Q: What are the target and the starting design, and how do they sit together?

The target, a VanZ family protein from Planctomycetota: MSSQAKTVRLGLTILLSAYWLALFTATHIPYVPRELDLPGGDKSQHLVAYAGLAFLLALRQWYGSSPTWKRAWTVLGIVAVYGIVDELTQIPVGRTAEVLDWLADVAGAVGGLALLAGLRGALGRLTESHRDGAS

The starting design, a 92-residue minibinder: MSKKEKKELKKLFKIFKKLQKIFKKLFKKASEEDDEEAKIFIEYLDYYEEKFEEMEKKLDEDTEDPEIVLFLLLFLMNKMIQQALLFFLDRN

Structure prediction before any mutation:
Amino acid sequence: MSSQAKTVRLGLTILLSAYWLALFTATHIPYVPRELDLPGGDKSQHLVAYAGLAFLLALRQWYGSSPTWKRAWTVLGIVAVYGIVDELTQIPVGRTAEVLDWLADVAGAVGGLALLAGLRGALGRLTESHRDGAS
Amino acid sequence: MSKKEKKELKKLFKIFKKLQKIFKKLFKKASEEDDEEAKIFIEYLDYYEEKFEEMEKKLDEDTEDPEIVLFLLLFLMNKMIQQALLFFLDRN
């Protein structure tokens, strides 16, 4: 892995760590600020948050090793496991653990992986557009 | 925070100390087999143990808001699990 790729992976690891801790904070504070109150309520919040988590995990792996379907499934598995931990640890802070919230977490993760795939496709088209324009 | 809630928080400390010991045992063998990331994680586990003891002392001495102690305990546990999951991801 090149020196530039190692630097990007480190930056993504820091960003991922910060995002993951922010996700924990949002799911464990007793009061959710209005800025986080999305349409669809709690389910939308879970879906968006876990989409971001899966996106960052997969993006970080892109700079650590070649992305594969095996690694996408591994990211999905990790997010699913963390979603269970996240739900169970909400009980001591007075929130409820709901299967539908966990299902929203998993659906969000799929969406985040799809978003990364779509972004990669779009970047590929932009690269081709610039090459064609230069000719 | 009620006296019942403080009692439940003490139970959480017990669970998380057990989880920390389980992780230390699980990753100790990998550390001894020259796994540098496992060695680093063991060092973090030692840090988590120190912080769990410190936080429980503050709760026992009533020198800290129990709701803050609960949040910080869950925060540190979550960070510990997050590190374990990243370790697994990087190897698979």

A: The binder lays its third helix across a largely hydrophobic, helical face that includes the target's W20, F24, Y82 and T89. Near one end, binder L12 and L70 meet target P92; at the other, binder D90 forms salt bridges with target R9 and R60. All structures and binding effects here are computed, not measured, and may be mistaken.

Q: Binder N78, in the third helix, touches target F24 and hydrogen-bonds to target Y82. What does N78D do?

A: It is predicted to be harmless, but no gain, so it is not kept. Aspartate has nearly the same shape and preserves both interactions.

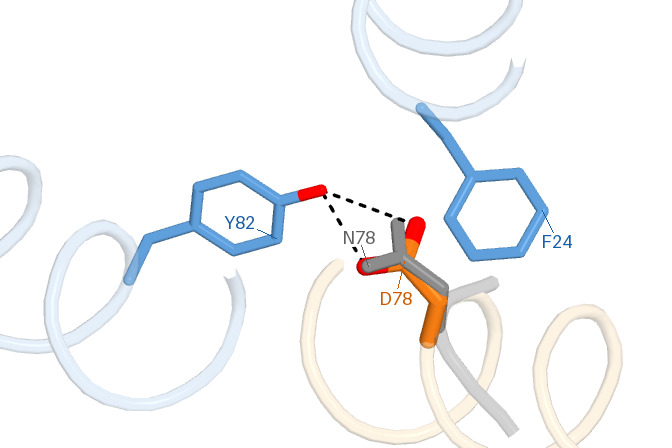
N78D beside target F24 and Y82, with the old side chain gray, the new one orange and target residues blue. Throughout, dashed lines are the polar contacts of just the one model drawn; only those that persist from model to model count as bonds in the text.

Q: On the same helix, F71 rests against target F24. What about F71Y?

A: The ranking hardly moves, and F71 stays. Tyrosine hydrogen-bonds to the backbone of target H28 and touches V93, but both it and binder F75 lose contact with target F24, perhaps an even trade.

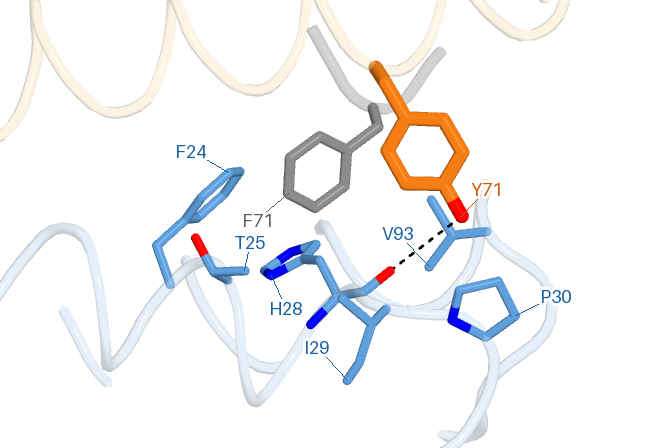
F71Y with target F24, H28 and V93.

Q: S2 lies at the binder's tip, with no lasting hold on the target. Does S2T matter?

A: The calculation is indifferent, so serine remains. Threonine does not engage the target either.

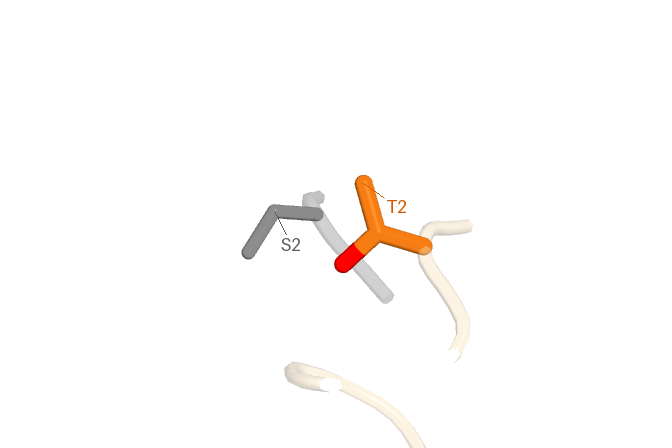
S2T, with the old binder laid onto the new pose and no target residue near enough to draw.

Q: L89, late in the third helix, nestles against target Q61, T74 and I78. How does L89V fare?

A: It is computed to be neutral and is not adopted. Valine keeps those neighbors, and its backbone hydrogen-bonds to target Q61. A smaller aliphatic group apparently suffices.

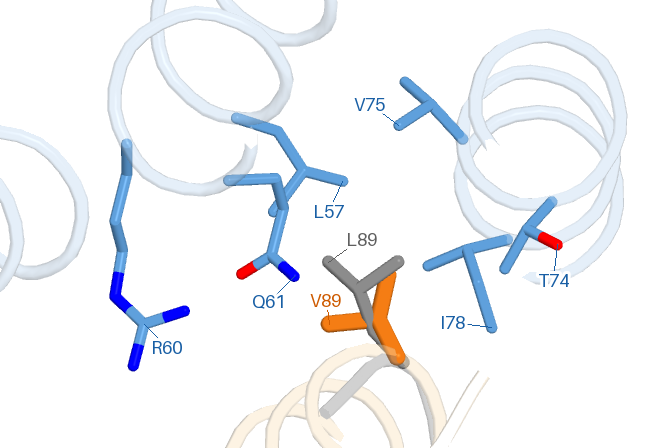
L89V among target Q61, T74 and I78.

Q: The third helix also sets F75 against target L21 and F24. And F75W?

A: The mutant is expected to bind about as well, and F75 is retained. Tryptophan meets the same residues, so its larger ring seems to add little.

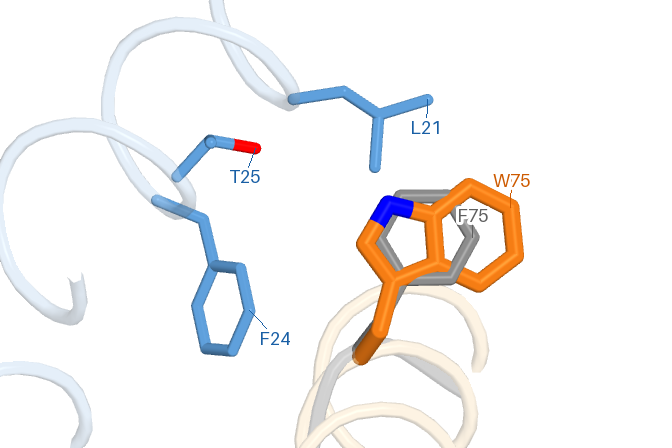
F75W next to target L21, F24 and T25.

Q: Back at L89, beside target Q61, T74 and I78, what comes of L89H?

A: It is strongly disfavored by the calculation and is dropped. The binder can no longer be placed reliably, so there are no new contacts to read. A flat, polar ring may not suit a site that accepts leucine and valine.

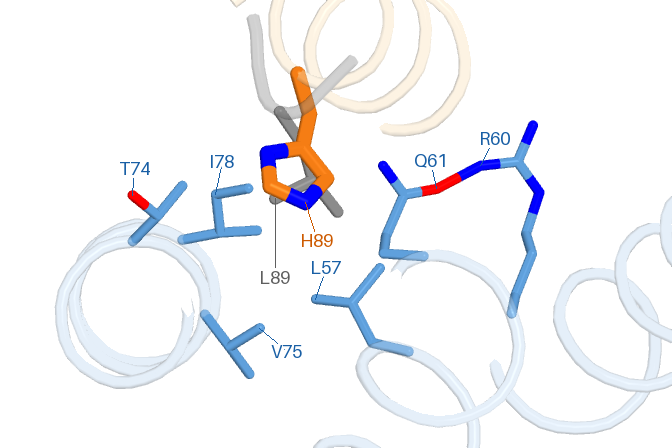
L89H with target Q61, T74 and I78.

Q: L74, in the third helix, touches target F24 and T89. What happens with L74R?

A: This mutant ranks lower, so leucine stays. Arginine keeps target F24, reaches H28, P92 and V93, and hydrogen-bonds to the T89 backbone, while binder L70 loses target P92. Placing a charge in these mostly nonpolar surroundings probably costs more than the added contacts return.

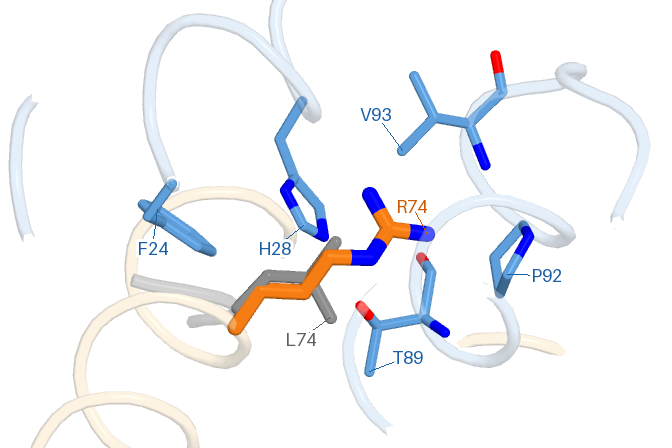
L74R amid target F24, H28, T89, P92 and V93.

Q: Returning to N78, with its contact to target F24 and hydrogen bond to Y82, what about N78H?

A: The change is predicted to be helpful, and this mutant becomes the working design. Histidine keeps those interactions, extends to target V85, D86 and T89, and hydrogen-bonds to T89. Nearby, binder Q82 gains a hydrogen bond to target Y82. The ring probably fills space that asparagine and aspartate leave open while still satisfying polar partners.

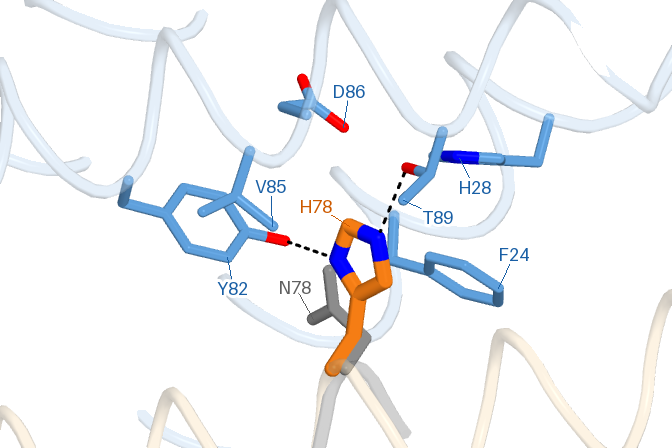
N78H with target F24, Y82, V85, D86 and T89.

Q: One turn along, binder Q82 now touches target W20 as well as hydrogen-bonding to Y82. What does Q82H do?

A: The result is expected to be a much weaker binder, and glutamine is kept. Histidine holds only target W20, while binder L85 loses target Y82 and binder L89 loses target V75. A stiff ring may fit poorly where flexible glutamine can adapt.

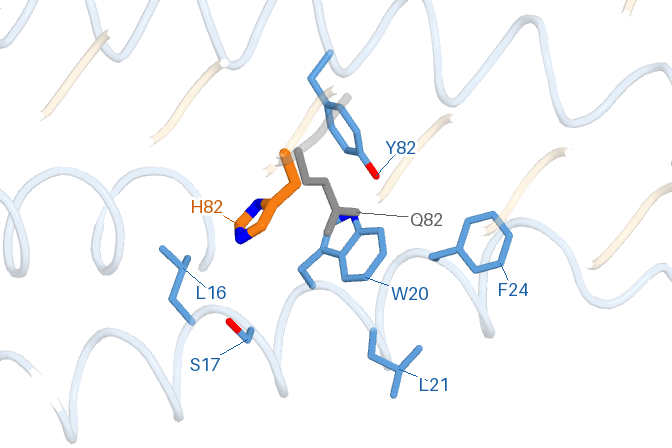
Q82H near target W20 and Y82.

Q: In the working design, F71 contacts target F24 and H28. How does F71Y fare alongside H78?

A: Here it is computed to be unfavorable and is set aside. Tyrosine again bonds to the target's H28 backbone and touches V93, at the expense of the F24 contacts. Binder Q82 gains a hydrogen bond to target S17, but H78 loses its bond to target T89 and its contact with D86. The change may now cost more because it disturbs interactions the starting design never had.

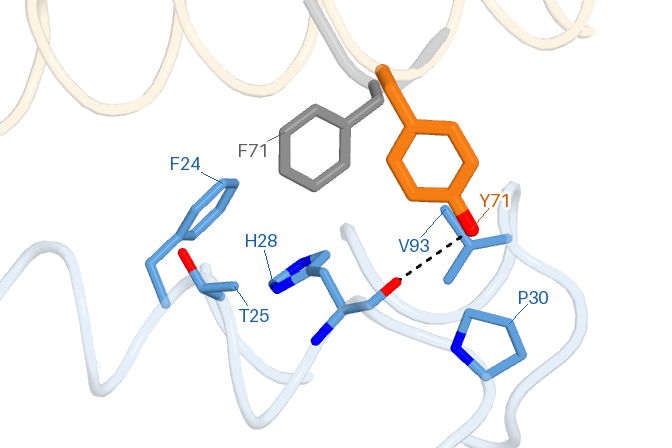
F71Y with target F24, T25, H28 and V93.

Q: I42, in the second helix, is not part of the interface. What of I42L?

A: It ranks level with the working design and is not taken up. Leucine likewise stays clear of the target.

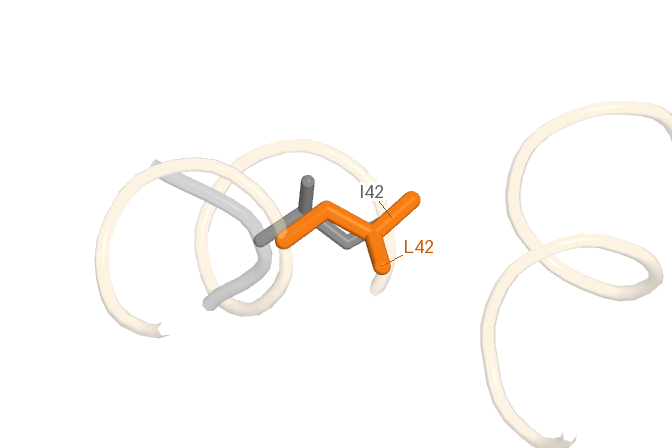
I42L, with no target residue close enough to draw.

Q: L85, in the third helix, lies against target W20, I78 and Y82. And L85M?

A: The prediction is essentially unchanged, so L85 remains. Methionine adds target V81 to those contacts, while binder I81 loses target V85, which may cancel any gain.

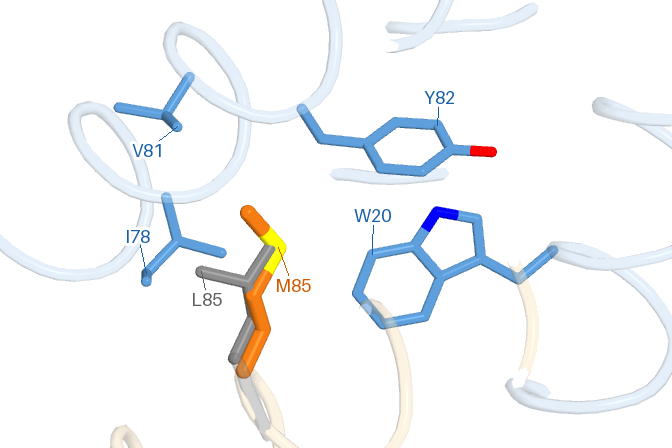
L85M among target W20, I78, V81 and Y82.

Q: L70, early in the third helix, touches target P92 and V93. What does L70M bring?

A: The mutant is expected to be a stronger binder, and M70 joins H78 in the working design. Methionine has the same partners, but the binder's first helix gains contacts: E5 with target P92, and E8 with I91 and P92. The unbranched side chain may let that helix settle closer. Binder L85 loses target W20, and Q82 loses its hydrogen bond to target Y82, so that bond seems dispensable.

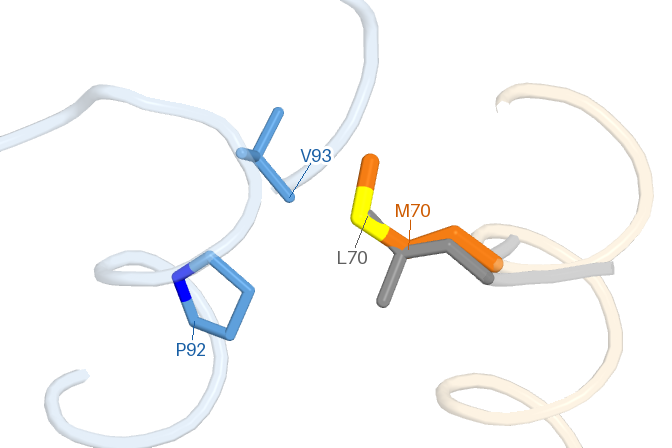
L70M against target P92 and V93.

Q: I81, midway along the third helix, touches target V85. Does I81V matter?

A: It is predicted to be harmless, without benefit, and is left out. Valine still reaches target V85, so the extra methyl group appears unnecessary.

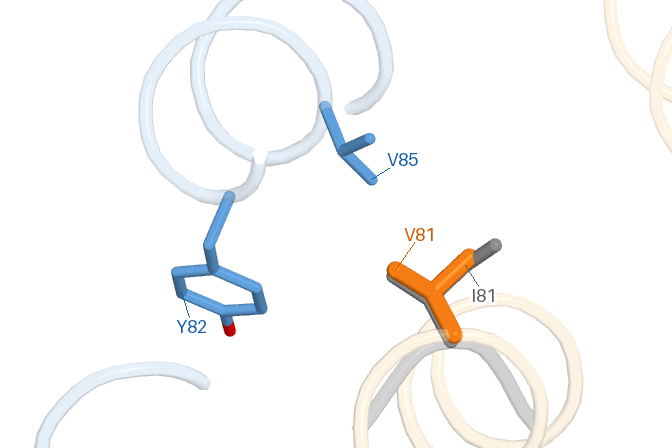
I81V beside target Y82 and V85.

Q: F16, in the first helix, leans on target V85 and T89. What follows from F16L?

A: This mutant ranks far lower, and phenylalanine stays. Leucine makes no lasting target contact, and binder E5 and E8 lose theirs too, despite some gains along the third helix. The large ring probably anchors the first helix across a gap that leucine cannot span.

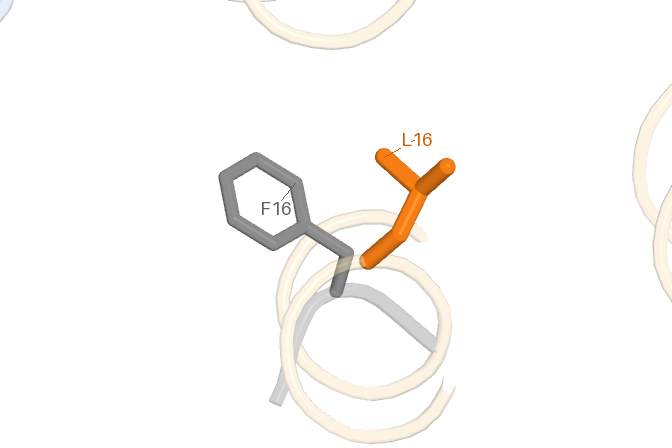
F16L, with the old binder laid onto the new pose and no target residue near enough to draw.

Q: T63 sits in a binder loop, off the interface. What about T63P?

A: The calculation shows no real preference, so threonine is retained. Proline makes no target contact either, and the loop seems to tolerate its rigidity.

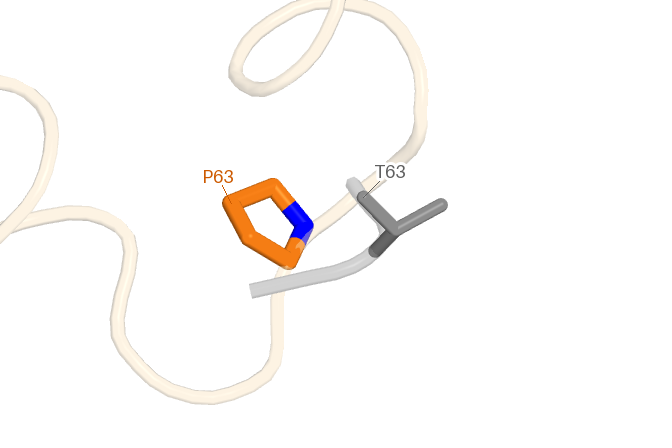
T63P, with no target residue within drawing range.

Q: I40, in the second helix, does not engage the target. How does I40E fare?

A: Its computed effect is negligible, and it is not carried forward. The glutamate also stays off the interface, which likely explains why the charge is tolerated.

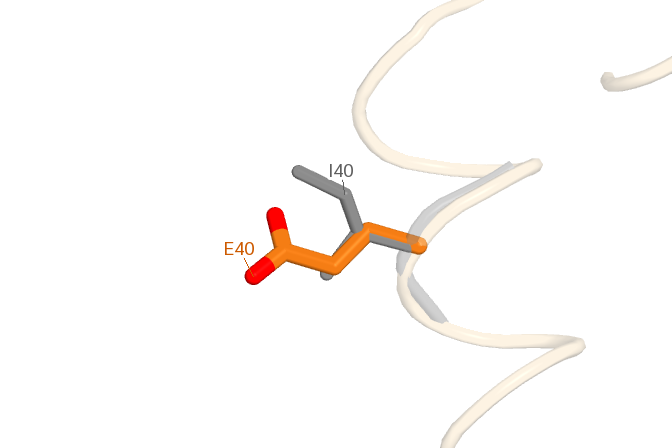
I40E, with no target residue close enough to show.

Q: M77, in the third helix, has no persistent target contact in the working design. And M77I?

A: It is predicted to be harmful and is discarded. Isoleucine does not engage the target either, so contacts do not explain this. Branching near the backbone might disturb the binder's own helix packing.

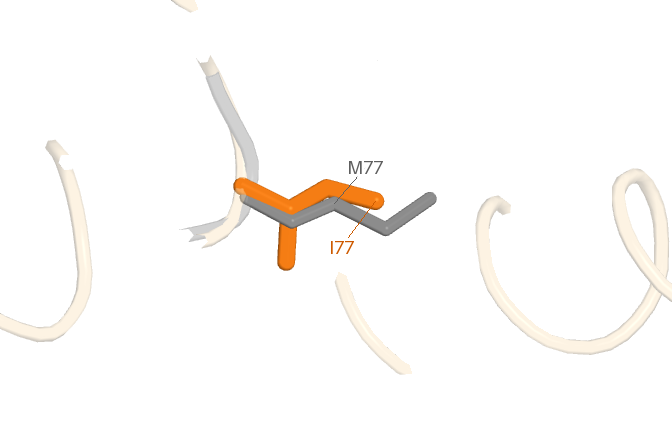
M77I, with no target residue near enough to draw.

Q: D90, at the end of the third helix, forms salt bridges with target R9 and R60 and hydrogen-bonds to Q61. What does D90Y do?

A: It is expected to be neither a stronger nor a weaker binder, so aspartate stays. Tyrosine gives up those bonds and lies against target R60, while binder N92 gains contact with target T74 and a backbone hydrogen bond to R71. These may offset the lost charge pairing.

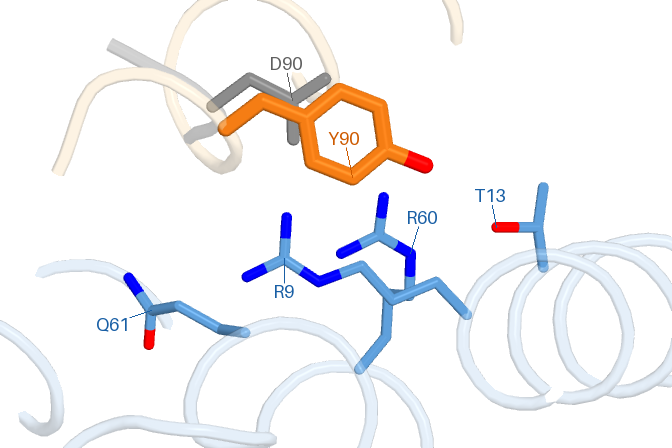
D90Y with target R9, R60 and Q61.

Q: Which design comes out best overall?

A: The one carrying L70M/N78H, which ranks far higher than the start and has a confidently predicted interface.

Its sequence: MSKKEKKELKKLFKIFKKLQKIFKKLFKKASEEDDEEAKIFIEYLDYYEEKFEEMEKKLDEDTEDPEIVMFLLLFLMHKMIQQALLFFLDRN

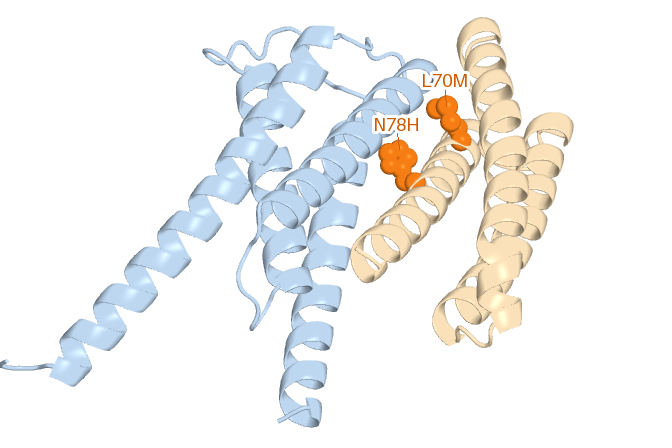
The whole final complex, target pale blue and binder pale orange, with the side chains that differ from the start as orange spheres.

Q: What does this target want from a binder?

A: The predictions favor a mostly hydrophobic helix with histidine at binder position 78, where it can hydrogen-bond to target Y82 and T89. They also favor a supporting first helix, with F16 against target V85 and T89 and neighboring M70 against P92 and V93.

On the main helix, the calculation prefers phenylalanine at 71 and leucine at 74 against target F24, glutamine at 82 beside target W20, and an aliphatic residue at 89 near target I78. Positions 75, 81 and 85 accept similar hydrophobic residues, and the salt bridges at 90 appear replaceable.

The changes predicted to be worth avoiding are arginine at 74, histidine at 82 or 89, leucine at 16, isoleucine at 77, and tyrosine at 71 once H78 is present.